Mutating an antibody Fv against prostaglandin E synthase 2

The target is the GST C-terminal domain of human prostaglandin E synthase 2: YIVREGKFGAVEGAVAKYMGAAAMYLISKRLKSRHRLQDNVREDLYEAADKWVAAVGKDRPFMGGQKPNLADLAVYGVLRVMEGLDAFDDLMQHTHIQPWYLRVERAITEASPAH

The starting Fv, with its heavy and light chains each numbered sequentially: VH: EVQLVESGGGLVQPGGSLRLSCAASGFTFSDYYMNWVRQAPGKGLEWVGEIRSKIRSYTTHYAESVKGRFTISRDDSKNSLYLQMNSLKTEDTAVYYCARLPNYEVDPKDDDYGEDPWGQGTTVTVSS VL: DIVMTQTPLSLSVTPGQPASISCKSSQSLRSSVGISFLNWVLQKPGQSPQRLIYEASKRVSGVPDRFSGSGSGTDFTLKISRVEAEDVGVYYCMQNRLRPTFGQGTKLEIK

Computed backbone of the complex, before any changes:
């Protein structure tokens, strides 16, 4: 029984962790203020999202290649918690991450039907 | 201008084979998933199958009614989509459309205006 | 597969009057980003299908504003505010959340 993973590069892991931290920070701030204190974190999130997209590259649909790996699912999961926030909508508008996000969502949806 | 033009329809006997072609123009064909949809006489639209783009390794999916008999392929260098139909049955009689159905897994392009074209259709008749 | 159910299957309308077509899906068509994967397609007599509405409510370029789509989740509606003679044909809803599936079609006729 072999754990079949492509190489989890240190870069892929670092980008995923950085993106997760930025997203959790923005989620934690929603009860206080939407505007001033969040601007630097939002731009950090945009940069991390575009770095993630660049790390996935154009030759594969996921970080894990033809199927999402644990890093894909972790980044997806963190961003999904942001749904409903202005920061989430702005992320999808200001970066190139939405196509990857929807590819992961479809892969999850296709994997979850009854039998 | 975005265009899809089907060809290759005709009359064939049950158990026979036909190959349909679809020529695409006006968009970056290699970036999009492509579909075949058919319409039997007097009936509604029925999805036949899809072929994905290069990034998804050209994987194909088929409606259960045609699985194992039909094969979808594409040639991105010729902007062409194909449907190989084998072991044809009378219930395969239909107008066959190639279509670019909506796909949100691909970055928007300047040539994407929310339009997803359908071809004019090519008629396949399976009859003794 | 997601089953799409249209009502009515046939509709006769006096020109200038409104028309309304319902489409229900067996599963939610809403994505996590708020997109509803629901389309309305018109097939005029003797013509190939053409898409009118995408994402449940957005008109394709060139579609008159008398056509409007609404709904989310599993319940969707296409409305034509003032039916014209050129609107006759068969209207299909189509989902693309999973493998594409179509409703049975609604034939629109002029009285």
């Amino acid at each position: 029984y072999i754990v079949r993973e492509g190489k989890f590069g240190a870069v892929e892991g670092a980008v995923a962790k950085y993106m997760g931290a930025a997203a959790m920070y923005l989620i934690s701030k929603r009860l206080k203020s939407r505007h001033r204190l969040q601007d630097n974190v939002r731009e950090d999130l945009y940069e991390a999202a575009d770095k993630w997209v660049a790390a996935v590259g154009k030759d594969r649909p996921f970080m894990g290649g033809q199927k999402p790996n644990l890093a894909d699912l972790a980044v997806y999961g963190v961003l999904r918690v942001m749904e409903g926030l202005d920061a989430f909508d702005d992320l999808m508008q200001h970066t190139h991450i939405q196509p990857w996000y929807l590819r992961v969502e479809r892969a999850i949806t296709e994997a979850s039907p009854a039998h | 201008e975005v265009q899809l033009v089907e060809s290759g329809g005709g009359l064939v006997q049950p158990g026979g084979s036909l190959r349909l072609s679809c020529a695409a123009s006006g968009f970056t064909f290699s970036d999009y998933y492509m579909n075949w949809v058919r319409q039997a006489p007097g009936k509604g639209l029925e999805w036949v199958g899809e072929i994905r783009s290069k990034i998804r390794s050209y994987t194909t999916h088929y409606a259960e009614s045609v699985k194992g008999r039909f094969t979808i392929s594409r040639d991105d260098s010729k902007n062409s989509l194909y449907l190989q139909m084998n072991s044809l049955k009378t219930e395969d009689t239909a107008v066959y459309y190639c279509a670019r159905l909506p796909n949100y897994e691909v970055d928007p392009k300047d040539d994407d205006y929310g339009e997803d074209p359908w071809g004019q259709g090519t008629t396949v008749t399976v009859s003794s | 597969d997601i089953v799409m159910t249209q009502t009515p299957l046939s509709l006769s309308v006096t020109p200038g009057q409104p028309a309304s077509i319902s489409c229900k899906s067996s599963q939610s068509l809403r994505s996590s980003v708020g997109i509803s994967f629901l389309n309305w397609v018109l097939q005029k007599p003797g013509q190939s299908p053409q898409r009118l509405i995408y994402e449940a409510s957005k008109r394709v370029s060139g579609v008159p504003d008398r056509f409007s789509g609404s709904g989310s989740g599993t319940d969707f509606t296409l409305k034509i505010s003032r039916v014209e003679a050129e609107d006759v044909g068969v209207y299909y809803c189509m989902q693309n959340r999973l493998r594409p599936t179509f409703g049975q079609g609604t034939k629109l006729e002029i009285k």

All structures and binding outcomes here are computed predictions, not measurements.

1. The starting design has no reliable predicted pose. What happens to binding with heavy Asp111→Glu (CDR-H3), light Ser32→Gly (CDR-L1) and light Asn96→Ser (CDR-L3)? Result: It likely rises sharply, and this variant becomes the parent, the design that is mutated next. Light Gly32 makes a backbone hydrogen bond to target Glu105, while the other two make no lasting contact. Glycine may let the loop approach the target helix, although this step does not isolate it.

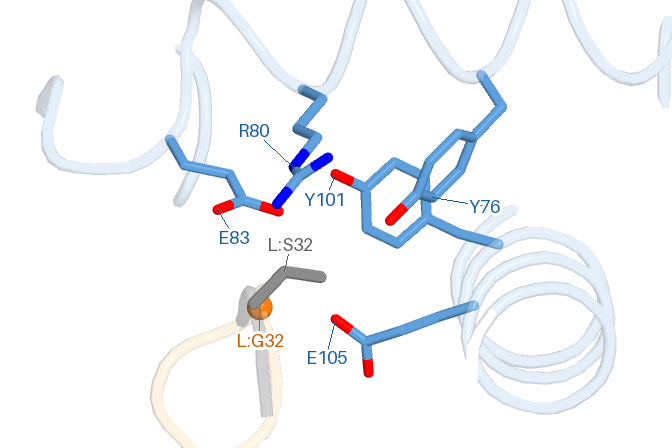
Light Ser32→Gly, with the old residue gray, the new one orange and target Tyr76, Arg80, Glu83, Tyr101 and Glu105 blue. These views use one predicted model apiece and draw its polar contacts as dashes; the text counts only contacts that most of the models share.

2. In CDR-H3, heavy Val106 grazes target Pro99, and heavy Glu115 has no stable contact. Heavy Lys109 hydrogen-bonds to the backbone of target Met92, Gln93 and Thr95 and lies against His94 and His96. Say we introduce heavy Val106→Gly, Lys109→Pro and Glu115→Tyr: gain, loss or no real change? Result: A predicted loss. None of the new residues engages the target, and neighboring contacts shift. Losing the lysine's hydrogen bonds is a plausible cause.

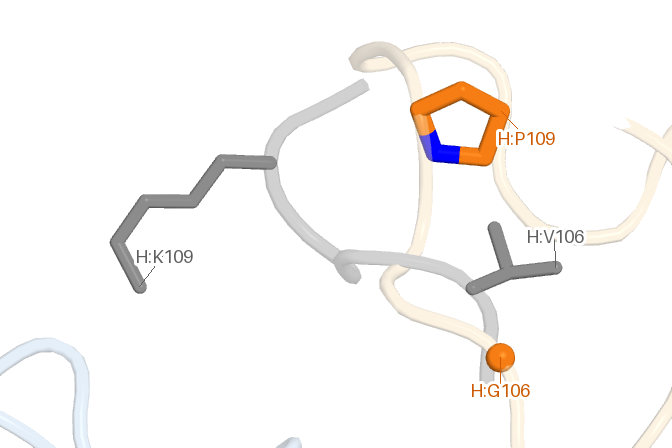
Heavy Lys109→Pro and Val106→Gly, with the old binder overlaid on the new pose.

3. Heavy Ser57 (CDR-H2) brushes target Gln66, heavy Glu105 (CDR-H3) rests on target Arg103, and light Arg97 (CDR-L3) skims target Glu105, Arg106 and Thr109. Claim: heavy Ser57→His and Glu105→Trp with light Arg97→Met make a better binder. Agree or disagree? Result: Disagree; predicted binding is far worse, with no reliable pose. Replacing an acid beside a target arginine may contribute.

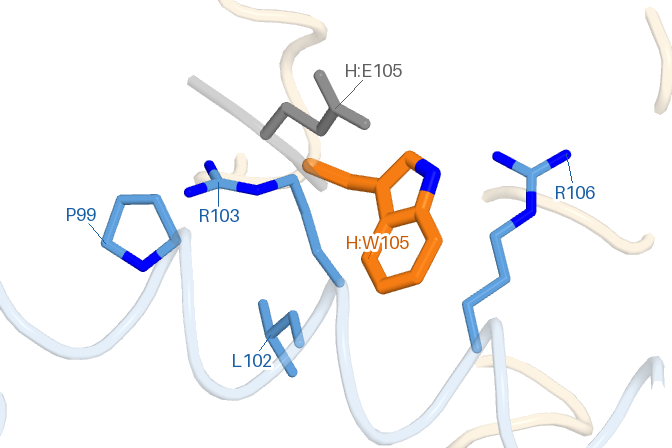
Heavy Glu105→Trp with target Pro99, Leu102, Arg103 and Arg106.

4. Heavy Pro108 (CDR-H3) contacts target Gln98, light Gly32 bonds to target Glu105, and light Leu98 (CDR-L3) leans on target Arg106. Would heavy Pro108→Met with light Gly32→Arg and Leu98→Asp give a stronger or weaker binder? Result: Much weaker in the prediction, which finds no convincing pose. Arginine may crowd the space where glycine fits, but any of the three could be responsible.

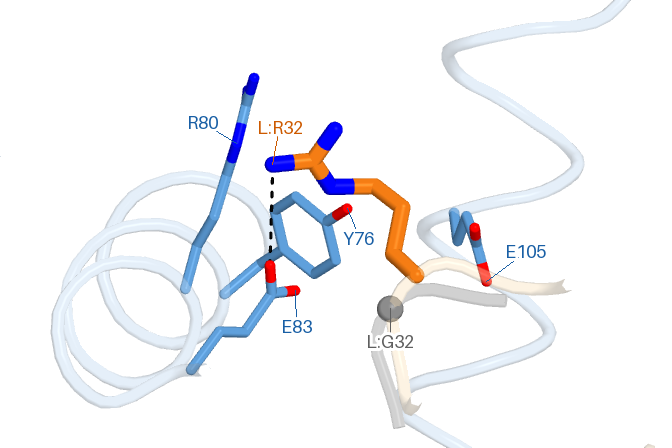
Light Gly32→Arg with target Tyr76, Arg80, Glu83 and Glu105.

5. Heavy Asp107 (CDR-H3) hydrogen-bonds to target His96 and touches Pro99, while heavy Glu105 and light Leu98 meet target Arg103 and Arg106, respectively. What happens to binding with heavy Glu105→Ala, heavy Asp107→Pro and light Leu98→Arg? Result: It likely drops steeply, and no dependable pose remains. Removing two acids and adding a positive charge probably suits this arginine-bearing surface poorly.

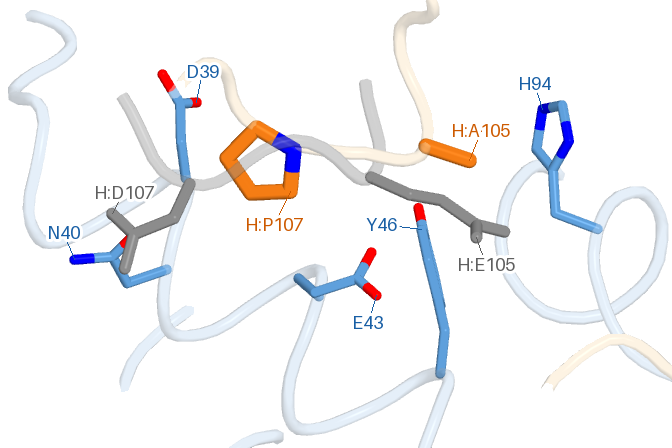
Heavy Asp107→Pro and Glu105→Ala, old binder overlaid on the new pose, with target Asp39, Asn40, Glu43, Tyr46 and His94.

6. Heavy Glu111 has no stable contact, and light Arg97 only skims target Glu105, Arg106 and Thr109. Say we make heavy Glu111→Asp and light Arg97→Trp: gain, loss or no real change? Result: A predicted gain, giving the new parent. Light Trp97 packs against target Leu102, Glu105 and Arg106, and heavy Glu105 gains a salt bridge to target Arg103. Since heavy Asp111 stays unengaged, the broad ring covering the helix is the likelier cause.

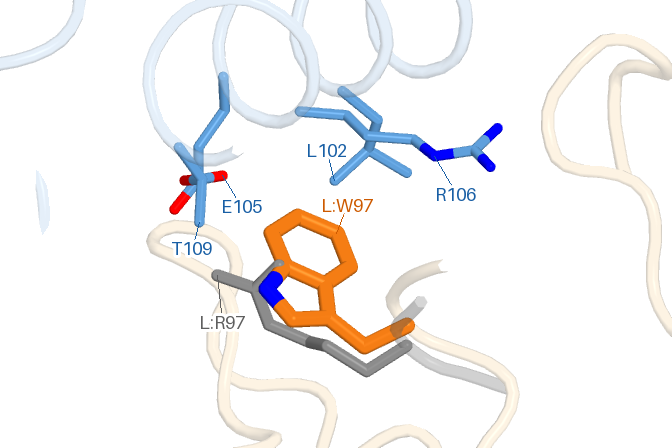
Light Arg97→Trp with target Leu102, Glu105, Arg106 and Thr109.

7. Heavy Ile55 (CDR-H2) nestles against target loop residues Lys58, Arg60 and Pro61, with a backbone hydrogen bond to Gln66. Light Leu98 contacts target Arg106, Thr109 and Glu110. Claim: heavy Ile55→Ala with light Leu98→Ser beats the parent. Agree or disagree? Result: Disagree; it is predicted to bind worse. Alanine keeps only the backbone bond, serine just grazes target Arg106, and the salt bridge to target Arg103 disappears. Reduced packing may explain the decline.

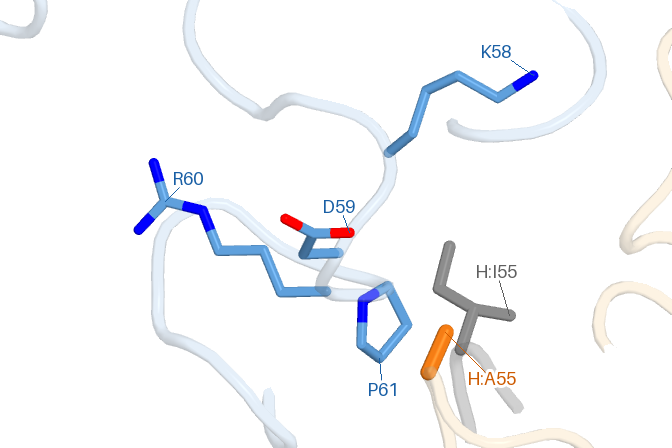
Heavy Ile55→Ala with target Lys58, Asp59, Arg60 and Pro61.

8. Heavy Glu105 pairs with target Arg103, heavy Asp107 with target His96, and light Gly32 with target Glu105. Would heavy Glu105→Ala and Asp107→Phe plus light Gly32→Leu bind more strongly or more weakly? Result: Far more weakly, by prediction, without a trustworthy pose. The nonpolar replacements cannot reproduce the acids' polar bonds, and leucine may be too bulky for its site.

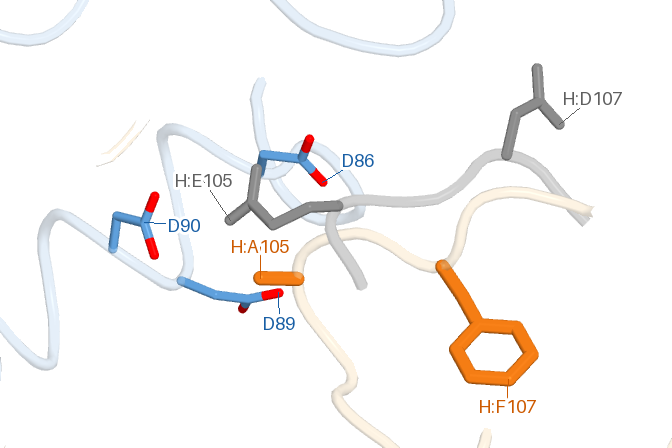
Heavy Glu105→Ala and Asp107→Phe, old binder overlaid on the new pose, with target Asp86, Asp89 and Asp90.

9. Heavy Asn103 and Gly114 (CDR-H3) lack stable contacts, whereas light Trp97 covers target Leu102, Glu105 and Arg106. What happens to binding with heavy Asn103→Asp, heavy Gly114→Tyr and light Trp97→Arg? Result: It likely goes down. Both heavy positions remain unengaged, the arginine makes only glancing contact, and light Leu98 loses packing. This supports the reading of step 6 that the ring matters.

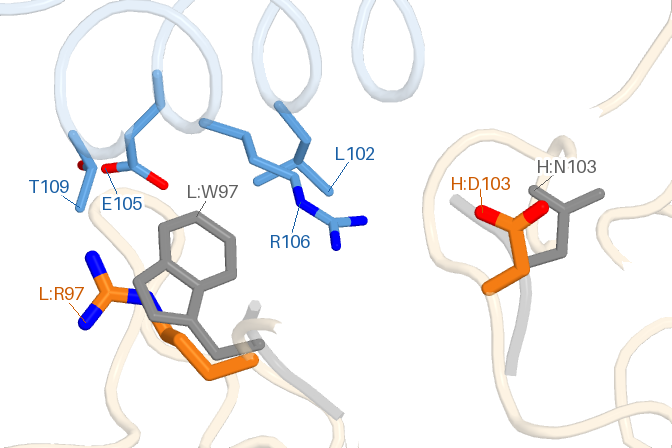
Light Trp97→Arg and heavy Asn103→Asp with target Leu102, Glu105, Arg106 and Thr109.

10. Heavy Tyr104 (CDR-H3) and light Trp97 both press on target Leu102, and heavy Asp107 bonds to target His96. Say we introduce heavy Tyr104→Asp, heavy Asp107→Pro and light Trp97→Arg: gain, loss or no real change? Result: A large predicted loss. Heavy Asp104 and light Arg97 form salt bridges to target Arg106 and Glu105, respectively, while the proline touches only target Pro99. The charge pairs apparently cannot make up for two aromatic rings and a hydrogen bond.

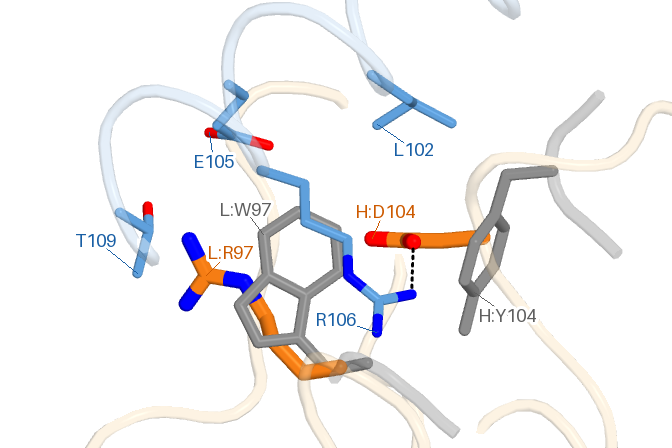
Light Trp97→Arg and heavy Tyr104→Asp with target Leu102, Glu105, Arg106 and Thr109.

11. Heavy Ile55 sits against target Lys58, Arg60 and Pro61, and heavy Asn103 has no lasting partner. Claim: heavy Ile55→Ala with Asn103→Asp improves binding. Agree or disagree? Result: Disagree; computed binding is worse. Alanine loses the loop packing. Heavy Asp103 and Glu105 both pair with target Arg106, but the bridge to target Arg103 goes, and heavy Asp107 releases target His96 and Pro99. The added acid may draw CDR-H3 out of position here.

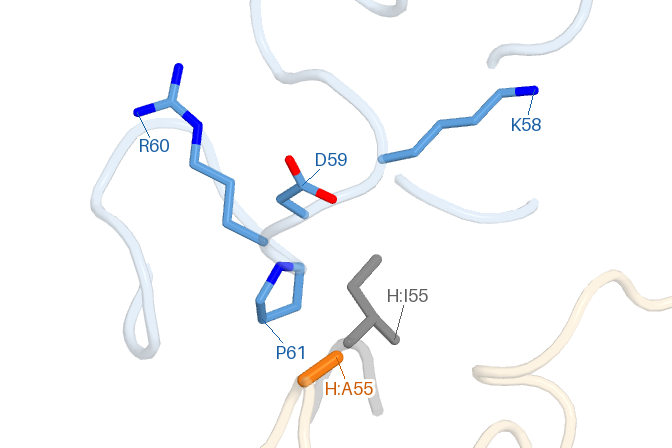
Heavy Ile55→Ala beside target Lys58, Asp59, Arg60 and Pro61.

12. Heavy Arg52 (CDR-H2) lies near the like-charged target Arg106, heavy Ile55 meets the target loop around Arg60, and heavy Tyr104 touches target Leu102. Light Val33 (CDR-L1) sits among target Phe88, Met92, Tyr101 and Leu102. Would heavy Arg52→Asn, Ile55→Gln and Tyr104→Trp with light Val33→Met give a stronger or weaker binder? Result: Weaker, as modelled. Asparagine makes no stable contact, while glutamine adds a bond to the target Arg60 backbone, tryptophan reaches target Arg103 and Arg106, and methionine reaches target Gln98. Losses elsewhere, including the salt bridge to target Arg103 and heavy Asp107's packing, may outweigh these additions.

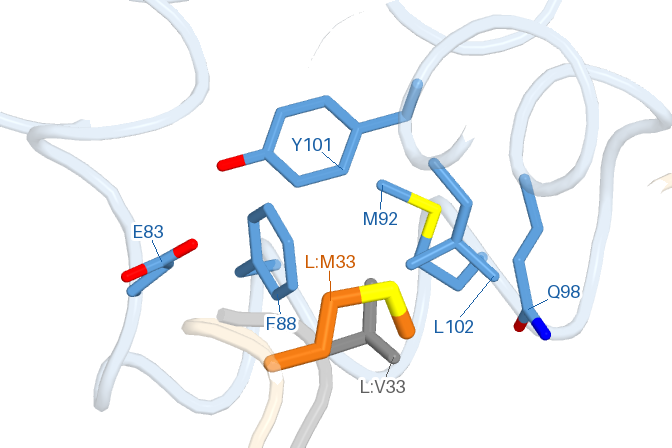
Light Val33→Met with target Glu83, Phe88, Met92, Gln98, Tyr101 and Leu102.

13. Heavy Ile55 contacts target Lys58, Arg60 and Pro61, and light Leu98 contacts target Arg106, Thr109 and Glu110. Heavy Gly114 and light Ser96 have no stable partners. What happens to binding with heavy Ile55→Ala and Gly114→Tyr plus light Ser96→Asn and Leu98→Ser? Result: It likely goes up, and this becomes the parent. Alanine settles against target Asp59 and keeps the bond to Gln66, while serine grazes target Arg106. Heavy Lys109 regains a backbone bond to target Gln93, and heavy Arg52 no longer sits near target Arg106. Comparison with step 7 points to heavy Tyr114, light Asn96 or both. Neither holds a target contact, so the effect is presumably indirect.

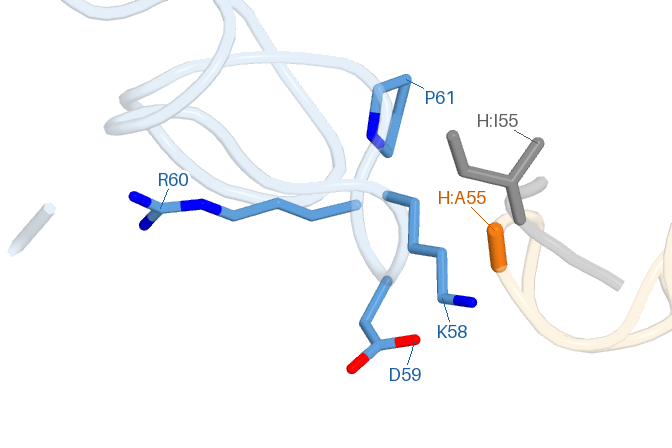
Heavy Ile55→Ala alongside target Lys58, Asp59, Arg60 and Pro61.

14. Heavy Ala55 touches target Asp59 and Gln66, heavy Lys109 bonds to the target backbone, and light Gly32 bonds to target Glu105. Say we make heavy Ala55→Leu, heavy Lys109→Tyr and light Gly32→Pro: gain, loss or no real change? Result: A large predicted loss, leaving no credible pose. Tyrosine lacks lysine's ammonium group and proline lacks a backbone NH, so both could disrupt hydrogen bonding.

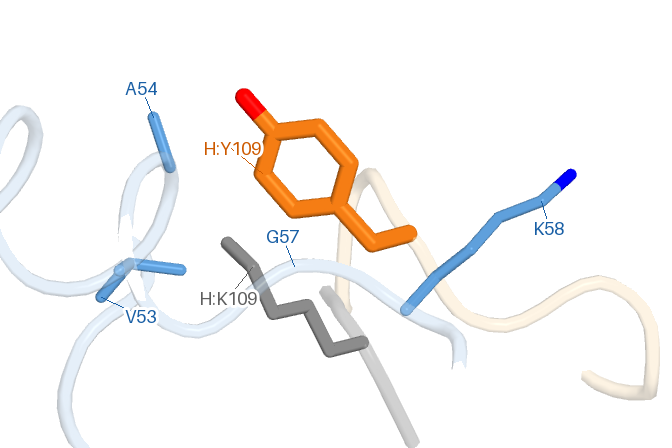
Heavy Lys109→Tyr, old binder overlaid on the new pose, with target Val53, Ala54, Gly57 and Lys58.

15. Heavy Ala55 rests on target Asp59, heavy Ser57 brushes target Gln66, heavy Pro108 meets target Pro99, and light Gly32 bonds to target Glu105. Claim: heavy Ala55→Ser, Ser57→Thr and Pro108→Met with light Gly32→His outperform the parent. Agree or disagree? Result: Disagree; expected binding is far worse, and the pose is uncertain. As in step 4, heavy Pro108 and light Gly32 are replaced together, possibly distorting their loops.

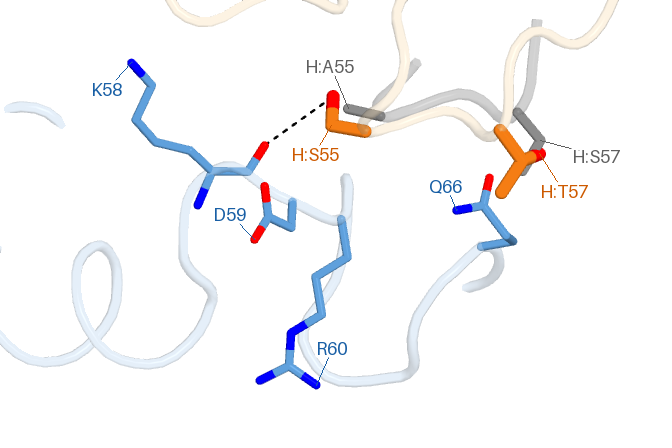
Heavy Ala55→Ser and Ser57→Thr with target Lys58, Asp59, Arg60 and Gln66.

16. Heavy Ala55 contacts target Asp59 and Gln66, and heavy Lys109 holds the backbone of target Met92, Gln93 and Thr95. Would heavy Ala55→Leu and Lys109→Tyr alone give a stronger or weaker binder? Result: Much weaker in the prediction, with no reliable pose, so the loss in step 14 does not require its proline. Because heavy position 55 accommodates isoleucine in earlier parents, losing the lysine is the likelier cause.

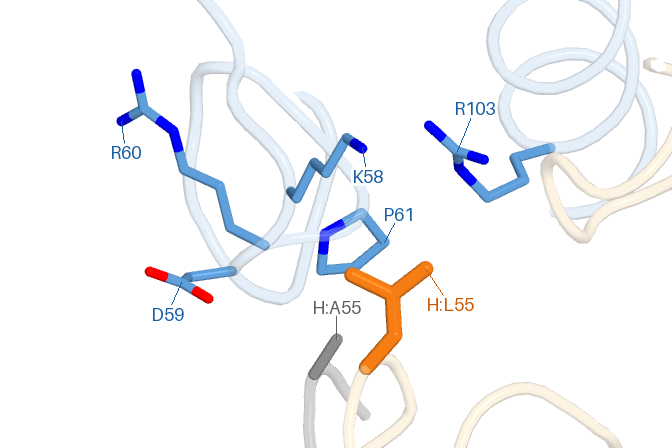
Heavy Ala55→Leu with target Lys58, Asp59, Arg60, Pro61 and Arg103.

The best design comes from step 13 and is predicted to bind far better than the start, with a confidently modelled interface. It carries heavy Ile55→Ala and Gly114→Tyr and light Ser32→Gly, Arg97→Trp and Leu98→Ser: VH: EVQLVESGGGLVQPGGSLRLSCAASGFTFSDYYMNWVRQAPGKGLEWVGEIRSKARSYTTHYAESVKGRFTISRDDSKNSLYLQMNSLKTEDTAVYYCARLPNYEVDPKDDDYYEDPWGQGTTVTVSS VL: DIVMTQTPLSLSVTPGQPASISCKSSQSLRSGVGISFLNWVLQKPGQSPQRLIYEASKRVSGVPDRFSGSGSGTDFTLKISRVEAEDVGVYYCMQNWSRPTFGQGTKLEIK

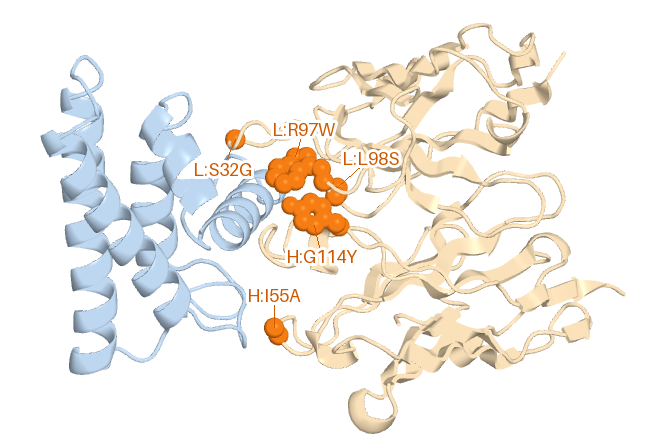
The final complex, with the target pale blue, the binder pale orange and side chains that differ from the start as orange spheres.

The predictions favor nonpolar and aromatic cover of the helical surface around target Leu102, supplied by light Val33, Phe37 and Trp97 and heavy Tyr104. They also favor glycine at light 32 for a backbone bond to target Glu105. In CDR-H3 they prefer acids at heavy 105 and 107, facing target Arg103 and His96, proline at heavy 108 against target Pro99, and lysine at heavy 109 to bond with the target backbone. Small residues at heavy 55 and light 98 come out ahead only alongside heavy Tyr114 and light Asn96.

Because the mutations come in groups, these preferences are inferences. They argue against enlarging light Gly32, replacing heavy Glu105, Asp107 or Lys109, and trading aromatic packing for salt bridges.